# Fitting an antibody to the loops of an ABC transporter permease

A phenylalanine in a target loop sits at the centre of this site, with four heavy-chain side chains gathered around it. The target is an ABC transporter permease from Flavobacteriales, possibly a single domain of it, and the binder is an antibody Fv.

Target sequence: MLINKENITSIIPQRAPFVMIDHLLAADETGFRTEFKIASDNLFLENTVLSESALIENIAQTCAAGFGYLNSLEEGGEPKLGFIGAVTQVQVEQAAKENDLIETSVQVLSTFDTIHLVEGTARSNGKVLLTCQMKIVLA

Starting design: VH: QVQLVQSGAEVKKPGASVKVSCKASGYTFTYYAMHWVRQAPGQGLEWMGYIYEIRSLLKYNEKFKGKATMTSDTSASTAYMELSSLRSDDTAVYYCARSASGQLLIDYWGQGTTVTVSS VL: DIVMTQSPSTLSASVGDRVTITCKASQSIDGYLAWYQQKPGKAPKLLISDATKLESGVPSRFSGSGSGTEFTLTISSLQPDDFATYFCQQATKFLVTFGQGTKLEIK

Folding the sequences together gives this model.
Amino acid sequence: MLINKENITSIIPQRAPFVMIDHLLAADETGFRTEFKIASDNLFLENTVLSESALIENIAQTCAAGFGYLNSLEEGGEPKLGFIGAVTQVQVEQAAKENDLIETSVQVLSTFDTIHLVEGTARSNGKVLLTCQMKIVLA
Amino acid sequence: QVQLVQSGAEVKKPGASVKVSCKASGYTFTYYAMHWVRQAPGQGLEWMGYIYEIRSLLKYNEKFKGKATMTSDTSASTAYMELSSLRSDDTAVYYCARSASGQLLIDYWGQGTTVTVSS
Amino acid sequence: DIVMTQSPSTLSASVGDRVTITCKASQSIDGYLAWYQQKPGKAPKLLISDATKLESGVPSRFSGSGSGTEFTLTISSLQPDDFATYFCQQATKFLVTFGQGTKLEIK
Repeated sequence: MLINKENITSIIPQRAPFVMIDHLLAADETGFRTEFKIASDNLFLENTVLSESALIENIAQTCAAGFGYLNSLEEGGEPKLGFIGAVTQVQVEQAAKENDLIETSVQVLSTFDTIHLVEGTARSNGKVLLTCQMKIVLA
Repeated sequence: QVQLVQSGAEVKKPGASVKVSCKASGYTFTYYAMHWVRQAPGQGLEWMGYIYEIRSLLKYNEKFKGKATMTSDTSASTAYMELSSLRSDDTAVYYCARSASGQLLIDYWGQGTTVTVSS
Repeated sequence: DIVMTQSPSTLSASVGDRVTITCKASQSIDGYLAWYQQKPGKAPKLLISDATKLESGVPSRFSGSGSGTEFTLTISSLQPDDFATYFCQQATKFLVTFGQGTKLEIK
């Protein structure tokens, strides 16, 4: 456990009701892991089913948390604004539902200046829900 | 620098409609929620709703459903708010306002557009 | 809906005074609260986000405190430029609500 739920907003810019990660479990220059419990009042639930875009947001916030954490280790830096430059190769395997625990892993594939290409995978109970690639631009 | 520039003041008769525009610059329009806020003469601030394009959210204060219609033109970085069936109690200053990235707490305000409804 | 109640509605004070404005939420909003300053004929201006975070360019005489349901805005030594109306705002539940405002007048 690197960052708990009470402190997650210290390393990402999002605030309620848009926070889509609970815990940062691991982060290094090769990848990040988070977990998130889907509460019944989550913005992206429709009829107890979480939208595909919510899983993409969860992956994006995992990137923000991972990069934010690593940045905080270097100069005592503050979180930087990260923007999604592109989302590609989205593959949806199954839906997430209210009360599911989402376990998300991100692998950093390449870095060029402030642009990071990553691959993200959201899972619940060991089953893949969604995979995609993202370009993350750090300001 | 973030700027929100609204269309000019409007004087309308009861029963008419009005469409207020809000041109955004200095940031990526679709990444931030755009709110509309009303302030009647001598009164406080009243939230009307927001559009948050990248999150596919459109939310209205229940009070303004059926009265206000919020839209945007993302290619022009411009938000619009239209009031229908105007009454004298719709006389107010209408603000567009942006919230910070990933938030709904407002960080920048337009200059306001005065809408006056009178006979 | 979360109701935001400000007190006092009007506050008279002199230059140099320390003033405190309170905002109460009808239910917990944790620390997700902003404070705005509005001068007559002008749009509101953000002073404080996340209950305590001073915005860039806001004088250090302004401070915010509180969490949960009760929040305060403090001006440590009132200046002529500070006579204005102050609003709090919350946005924790998809809907945005403002306090009714506190008018700070010169004594």

All structures and binding changes here come from computational prediction, not from laboratory measurement. Each step compares a variant with the reference, the best design so far. Numbering is sequential along each chain. Antibody residues are marked heavy-chain or light-chain, and unmarked residues belong to the target.

## Around Arg15 and the Phe83 strand

Step 1 pairs heavy-chain Y31F with light-chain D50Q. The tyrosine lies against Phe83 and hydrogen-bonds to the Ile84 backbone, while the aspartate forms a salt bridge with Arg15. The variant underperforms the reference in silico by a wide margin. It has no reliable pose, but losing both a hydroxyl and a charge plausibly removes two polar anchors.

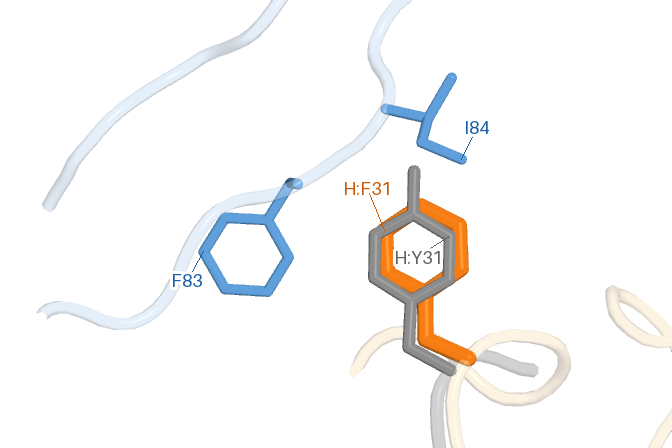
Heavy-chain Y31F beside Phe83 and Ile84, with the old side chain gray, the new one orange and target residues blue. Here and below, any dashes link polar atoms that lie close in one sampled model; the text counts only contacts that most of the models share.

Step 2 combines heavy-chain S101K and light-chain Y32W. The serine grazes Pro13, Gln14 and Leu81, and the tyrosine rests on Arg15 and Ala16. This pair underperforms, and its placement is uncertain. A positive charge near Arg15 or the bulkier indole could be responsible.

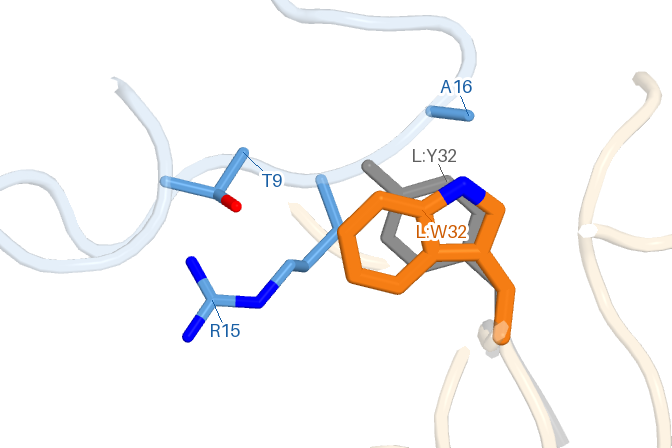
Light-chain Y32W with target Thr9, Arg15 and Ala16.

In step 3, heavy-chain Q103V replaces a glutamine that contacts Arg15 and hydrogen-bonds to the Pro13 backbone. Light-chain A91M enlarges an alanine that brushes Ala16 and Pro17. The result underperforms heavily, with no dependable pose. Valine cannot make a side-chain hydrogen bond, and methionine may crowd the loop.

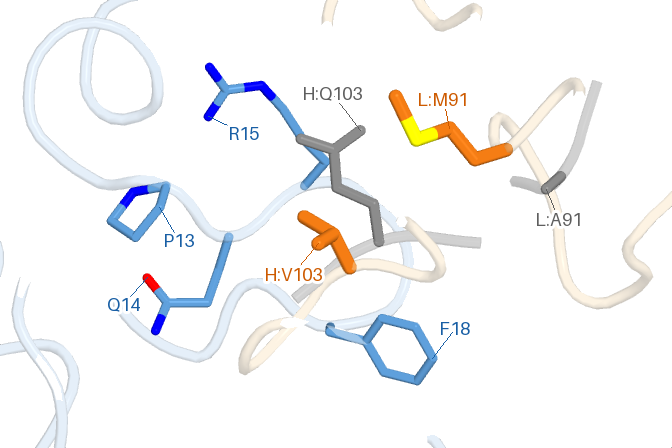
Heavy-chain Q103V and light-chain A91M with target Pro13, Gln14, Arg15 and Phe18.

## The Pro17 and Phe18 patch

Step 4 makes heavy-chain L104D and light-chain Y32N, where leucine covers Pro17 and Phe18 and tyrosine covers Arg15 and Ala16. In silico, the variant greatly underperforms. Its contacts are unresolved, though burying a carboxylate against two nonpolar rings is probably costly, as is shrinking the tyrosine.

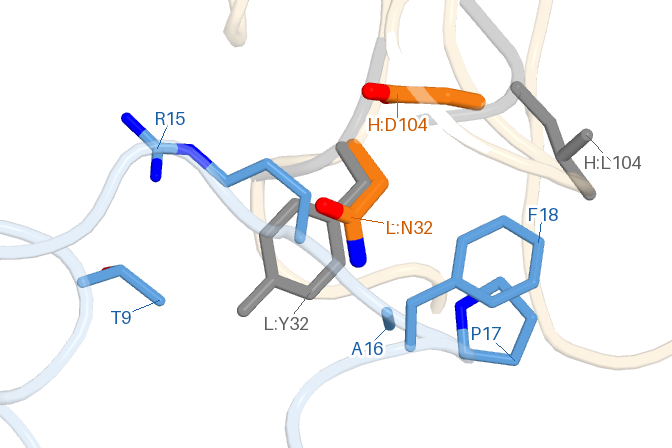
Heavy-chain L104D and light-chain Y32N, laid onto the reference pose, with target Arg15, Ala16, Pro17 and Phe18.

Step 5 tries light-chain A91S and F94M. The alanine lies at the edge of Ala16 and Pro17, and the phenylalanine presses on Pro17 and Leu43. Together the mutations underperform. No clear arrangement emerges, so added polarity and the missing ring both remain possible causes.

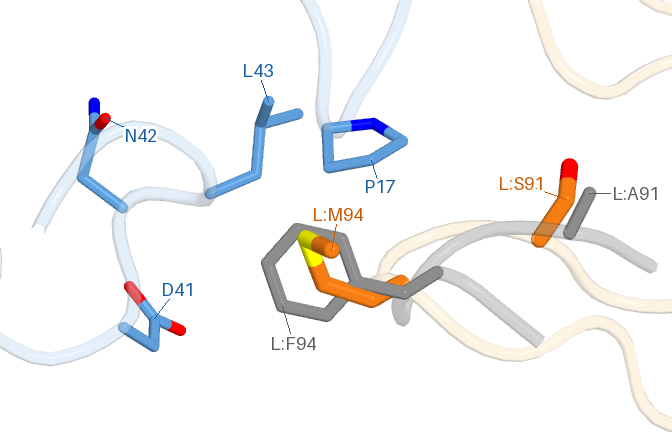
Light-chain F94M and A91S with target Pro17, Asp41, Asn42 and Leu43.

Heavy-chain L104V and light-chain A91Y, in step 6, revisit the leucine on Pro17 and Phe18 and the alanine beside Ala16 and Pro17. This variant underperforms severely and cannot be placed with confidence. Valine may fall short of the patch, while tyrosine may be too large for the space.

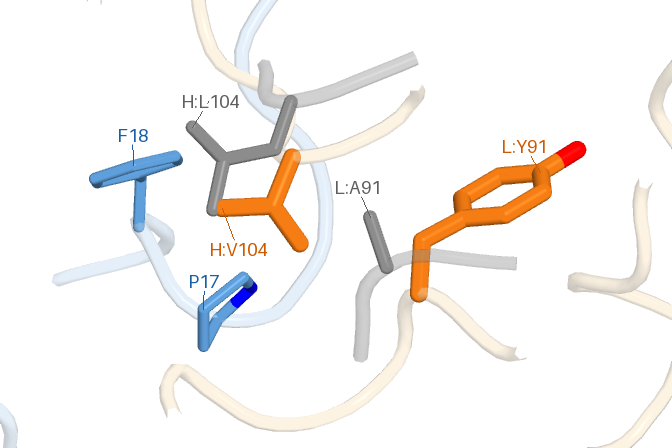
Heavy-chain L104V and light-chain A91Y with target Pro17 and Phe18.

Step 7 introduces heavy-chain Y52M and R55Y. Both original residues touch Phe18, and the arginine also pairs with Glu57. The design underperforms by a large margin. Without a trustworthy pose, one can only suggest that removing one ring and adding another disturbs the fit around Phe18.

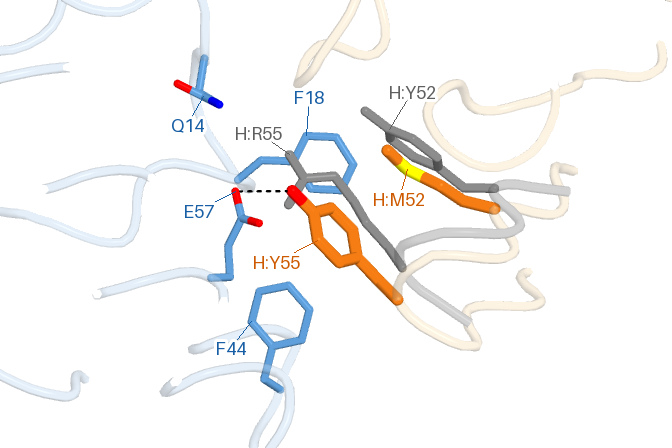
Heavy-chain R55Y and Y52M with target Gln14, Phe18, Phe44 and Glu57.

## Between Pro13 and Leu81

Step 8 joins heavy-chain S101Y to light-chain F94E. The serine only skims Pro13, Gln14 and Leu81, while the phenylalanine meets Pro17 and Leu43. The variant outperforms the starting design in silico and becomes the reference, carrying both mutations forward.

The new tyrosine lies against Pro13, Leu81 and Phe83 and hydrogen-bonds to the Gly82 backbone, and the glutamate keeps the Leu43 contact. Elsewhere, heavy-chain Arg55 reaches Phe44, and light-chain Asp50 loses its close packing with Arg15. Filling the space beside the strand is a likely benefit, although this step does not separate the two mutations.

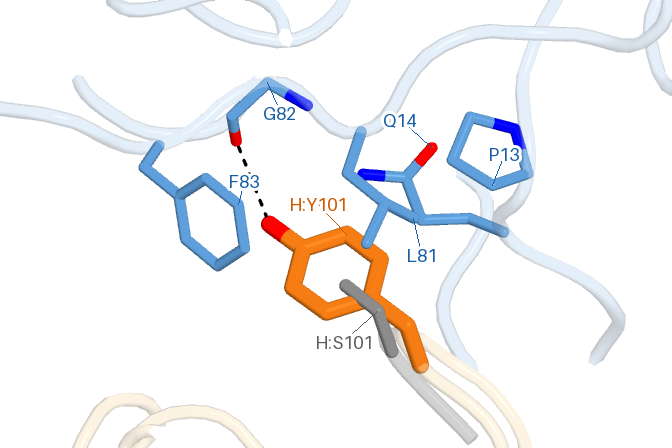
Heavy-chain S101Y with target Pro13, Gln14, Leu81, Gly82 and Phe83.

Step 9 changes that tyrosine through heavy-chain Y101Q, and one touching Phe18 through heavy-chain Y52V. It strongly underperforms the new reference. The pose is unreliable, but giving up two aromatic rings probably leaves both patches poorly covered.

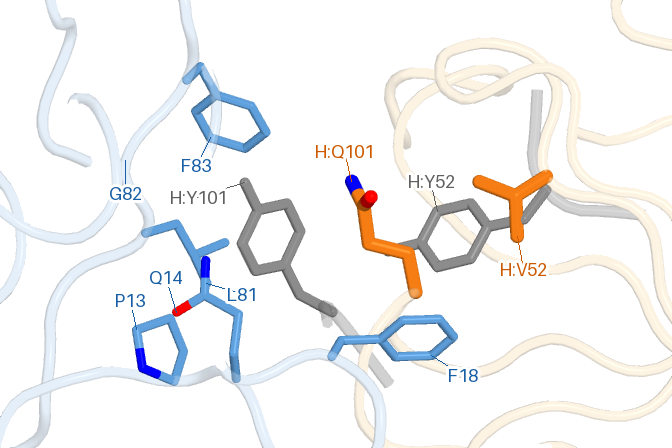
Heavy-chain Y101Q and Y52V, laid onto the reference pose, with target Pro13, Phe18, Leu81 and Phe83.

In step 10, heavy-chain Y101F removes the hydroxyl from the tyrosine bonded to Gly82, and light-chain K53H alters a residue with no lasting target contact. The variant performs about level with the reference and is not adopted. Phenylalanine retains Pro13, Leu81 and Phe83 while histidine stays disengaged, suggesting that the hydrogen bond is dispensable.

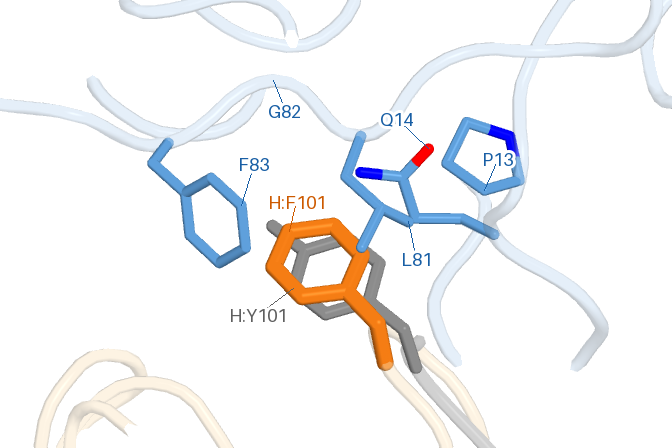
Heavy-chain Y101F with target Pro13, Gln14, Leu81, Gly82 and Phe83.

Step 11 repeats light-chain K53H, now with heavy-chain Y101L replacing the ring that spans Pro13, Leu81 and Phe83. This version underperforms. Leucine reaches only Phe83, and histidine again makes no stable contact. Since steps 10 and 11 differ only at heavy-chain position 101, the comparison favors an aromatic ring there, probably because it bridges loop and strand.

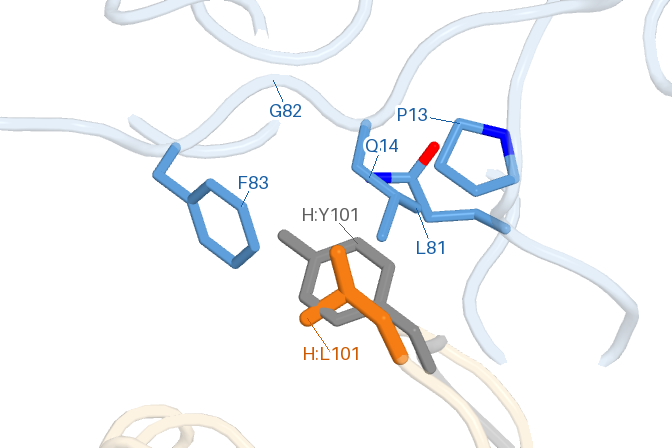
Heavy-chain Y101L with target Pro13, Gln14, Leu81, Gly82 and Phe83.

## Beside Phe44 and Glu57

Step 12 tests heavy-chain Y32L and R55N. The tyrosine lightly touches Leu81 and Phe83, and the arginine contacts Phe18 and Phe44 while salt-bridging Glu57. Performance in silico is roughly unchanged, so the reference stands.

Asparagine keeps Phe44 and hydrogen-bonds to Glu57, with a backbone hydrogen bond to Ser53 as well. Leucine makes no persistent contact, heavy-chain Tyr101 loses Gly82 and Phe83, and heavy-chain Gln103 loses its bond to Pro13. These gains and losses may cancel.

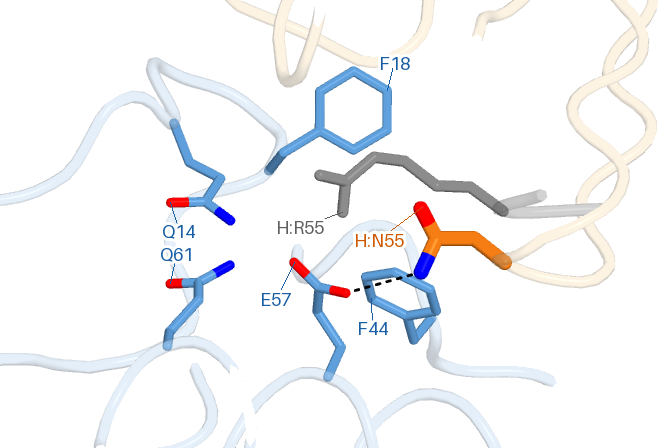
Heavy-chain R55N with target Phe18, Phe44 and Glu57.

Step 13 replaces the same arginine through heavy-chain R55L, while light-chain Y32V shortens the residue lying over Arg15 and Ala16. The pair outperforms the reference by a wide margin, and both mutations are carried forward.

Leucine nestles against Phe18, Phe44 and Glu57, heavy-chain Tyr50 now meets Phe18, and valine hardly reaches Arg15. A compact nonpolar side chain may suit the two target phenylalanines well enough to outweigh the lost salt bridge, though neither mutation is tested alone.

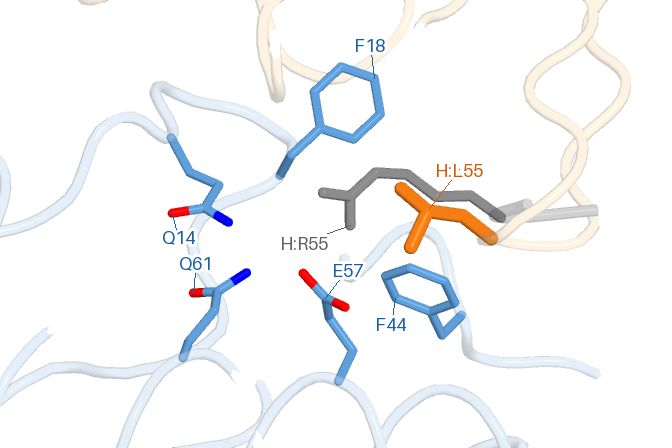
Heavy-chain R55L with target Phe18, Phe44 and Glu57.

## Backbone contacts at Arg15, Ala16 and Leu43

Step 14 brings heavy-chain Y32S and G102L. In earlier models, the tyrosine grazes Leu81 and Phe83, and the glycine shares a backbone-to-backbone hydrogen bond with Arg15. The variant underperforms sharply and yields no convincing pose. Adding a side chain to glycine may block that close approach, although the serine could also contribute.

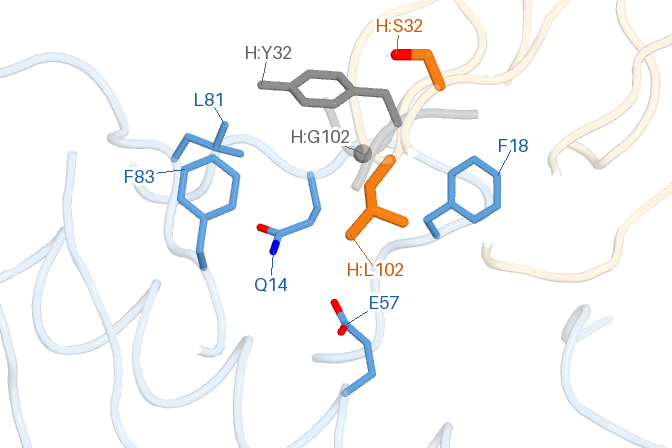
Heavy-chain G102L and Y32S with target Gln14, Phe18, Glu57, Leu81 and Phe83.

In step 15, light-chain V32Y returns tyrosine where valine scarcely meets Arg15, and light-chain T92L replaces a threonine with no regular target contact. This combination outperforms in silico and becomes the reference.

Tyrosine covers Arg15 and Ala16 and hydrogen-bonds to the Ala16 backbone, while leucine brushes Ala16 and Pro17. Heavy-chain Lys59 gains packing against Leu43 and heavy-chain Tyr101 against Gln14, though heavy-chain Gln103 loses its Pro13 bond. Fuller coverage of the loop probably helps, which also hints that the gain in step 13 owes more to its leucine than to its valine.

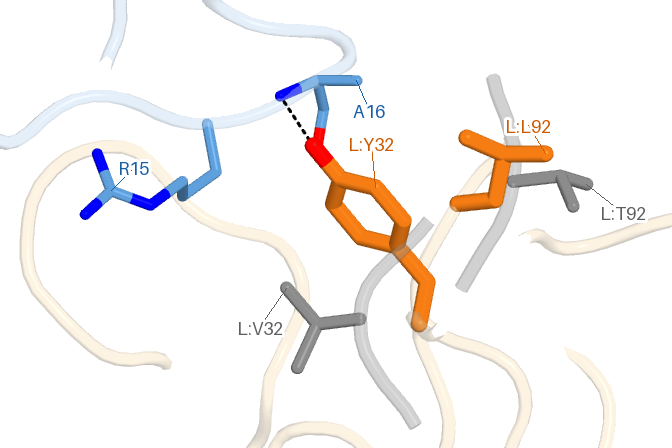
Light-chain V32Y and T92L with target Arg15 and Ala16.

Step 16 applies heavy-chain L57M and K59Y. The leucine touches Phe18, Leu43 and Phe44, and the lysine lies along Leu43 and hydrogen-bonds to its backbone. The variant greatly underperforms. Methionine keeps Leu43 and Phe44 but misses Phe18, tyrosine finds no stable contact, and light-chain Tyr32 loses its Ala16 bond. Together these losses probably loosen the modelled interface.

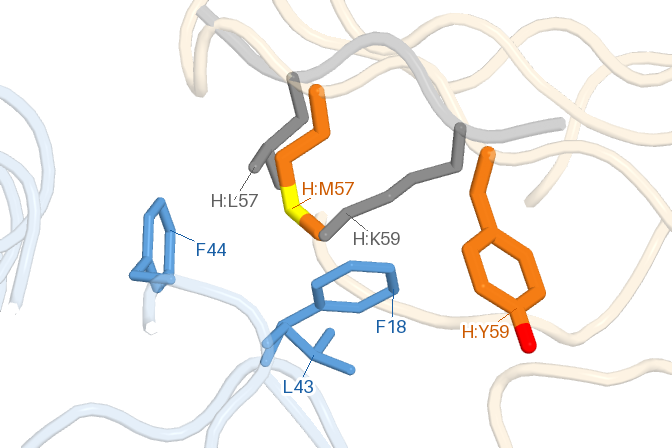
Heavy-chain L57M and K59Y with target Phe18, Leu43 and Phe44.

## The whole interface

The best design overall comes from step 15 and far outperforms the start in silico, with a confidently predicted interface. It carries heavy-chain R55L and S101Y and light-chain T92L and F94E.

Final design: VH: QVQLVQSGAEVKKPGASVKVSCKASGYTFTYYAMHWVRQAPGQGLEWMGYIYEILSLLKYNEKFKGKATMTSDTSASTAYMELSSLRSDDTAVYYCARSAYGQLLIDYWGQGTTVTVSS VL: DIVMTQSPSTLSASVGDRVTITCKASQSIDGYLAWYQQKPGKAPKLLISDATKLESGVPSRFSGSGSGTEFTLTISSLQPDDFATYFCQQALKELVTFGQGTKLEIK

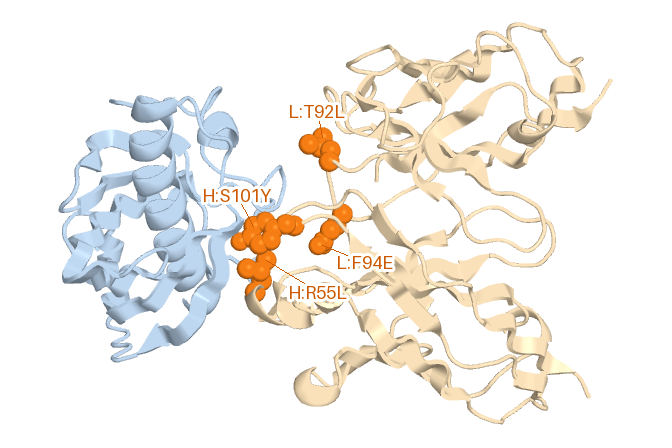
The final complex, with the target pale blue, the binder pale orange and side chains that differ from the start as orange spheres.

The predictions favor a nonpolar enclosure for target Phe18, built from heavy-chain Tyr50, Tyr52, Leu55, Leu57 and Leu104 and extending to target Pro17 and Phe44. They also favor an aromatic ring at heavy-chain position 101, between Pro13 and Leu81, and light-chain Tyr32 over Arg15 and Ala16, accompanied by light-chain Leu92. Hydrogen bonds to the target backbone come from heavy-chain Tyr31, Lys59, Tyr101 and Gly102, and from light-chain Tyr32. Light-chain position 94 accepts glutamate, and a salt bridge to Glu57 appears unnecessary.

Because the mutations come in pairs, the warnings are tentative. The predictions discourage a charged or shorter residue at heavy-chain position 104, bulk at heavy-chain 102 or light-chain 91, and loss of the rings at heavy-chain 52 and 101. They also lean against removing the polar groups of heavy-chain Tyr31, Lys59 and Gln103, or the charge of light-chain Asp50.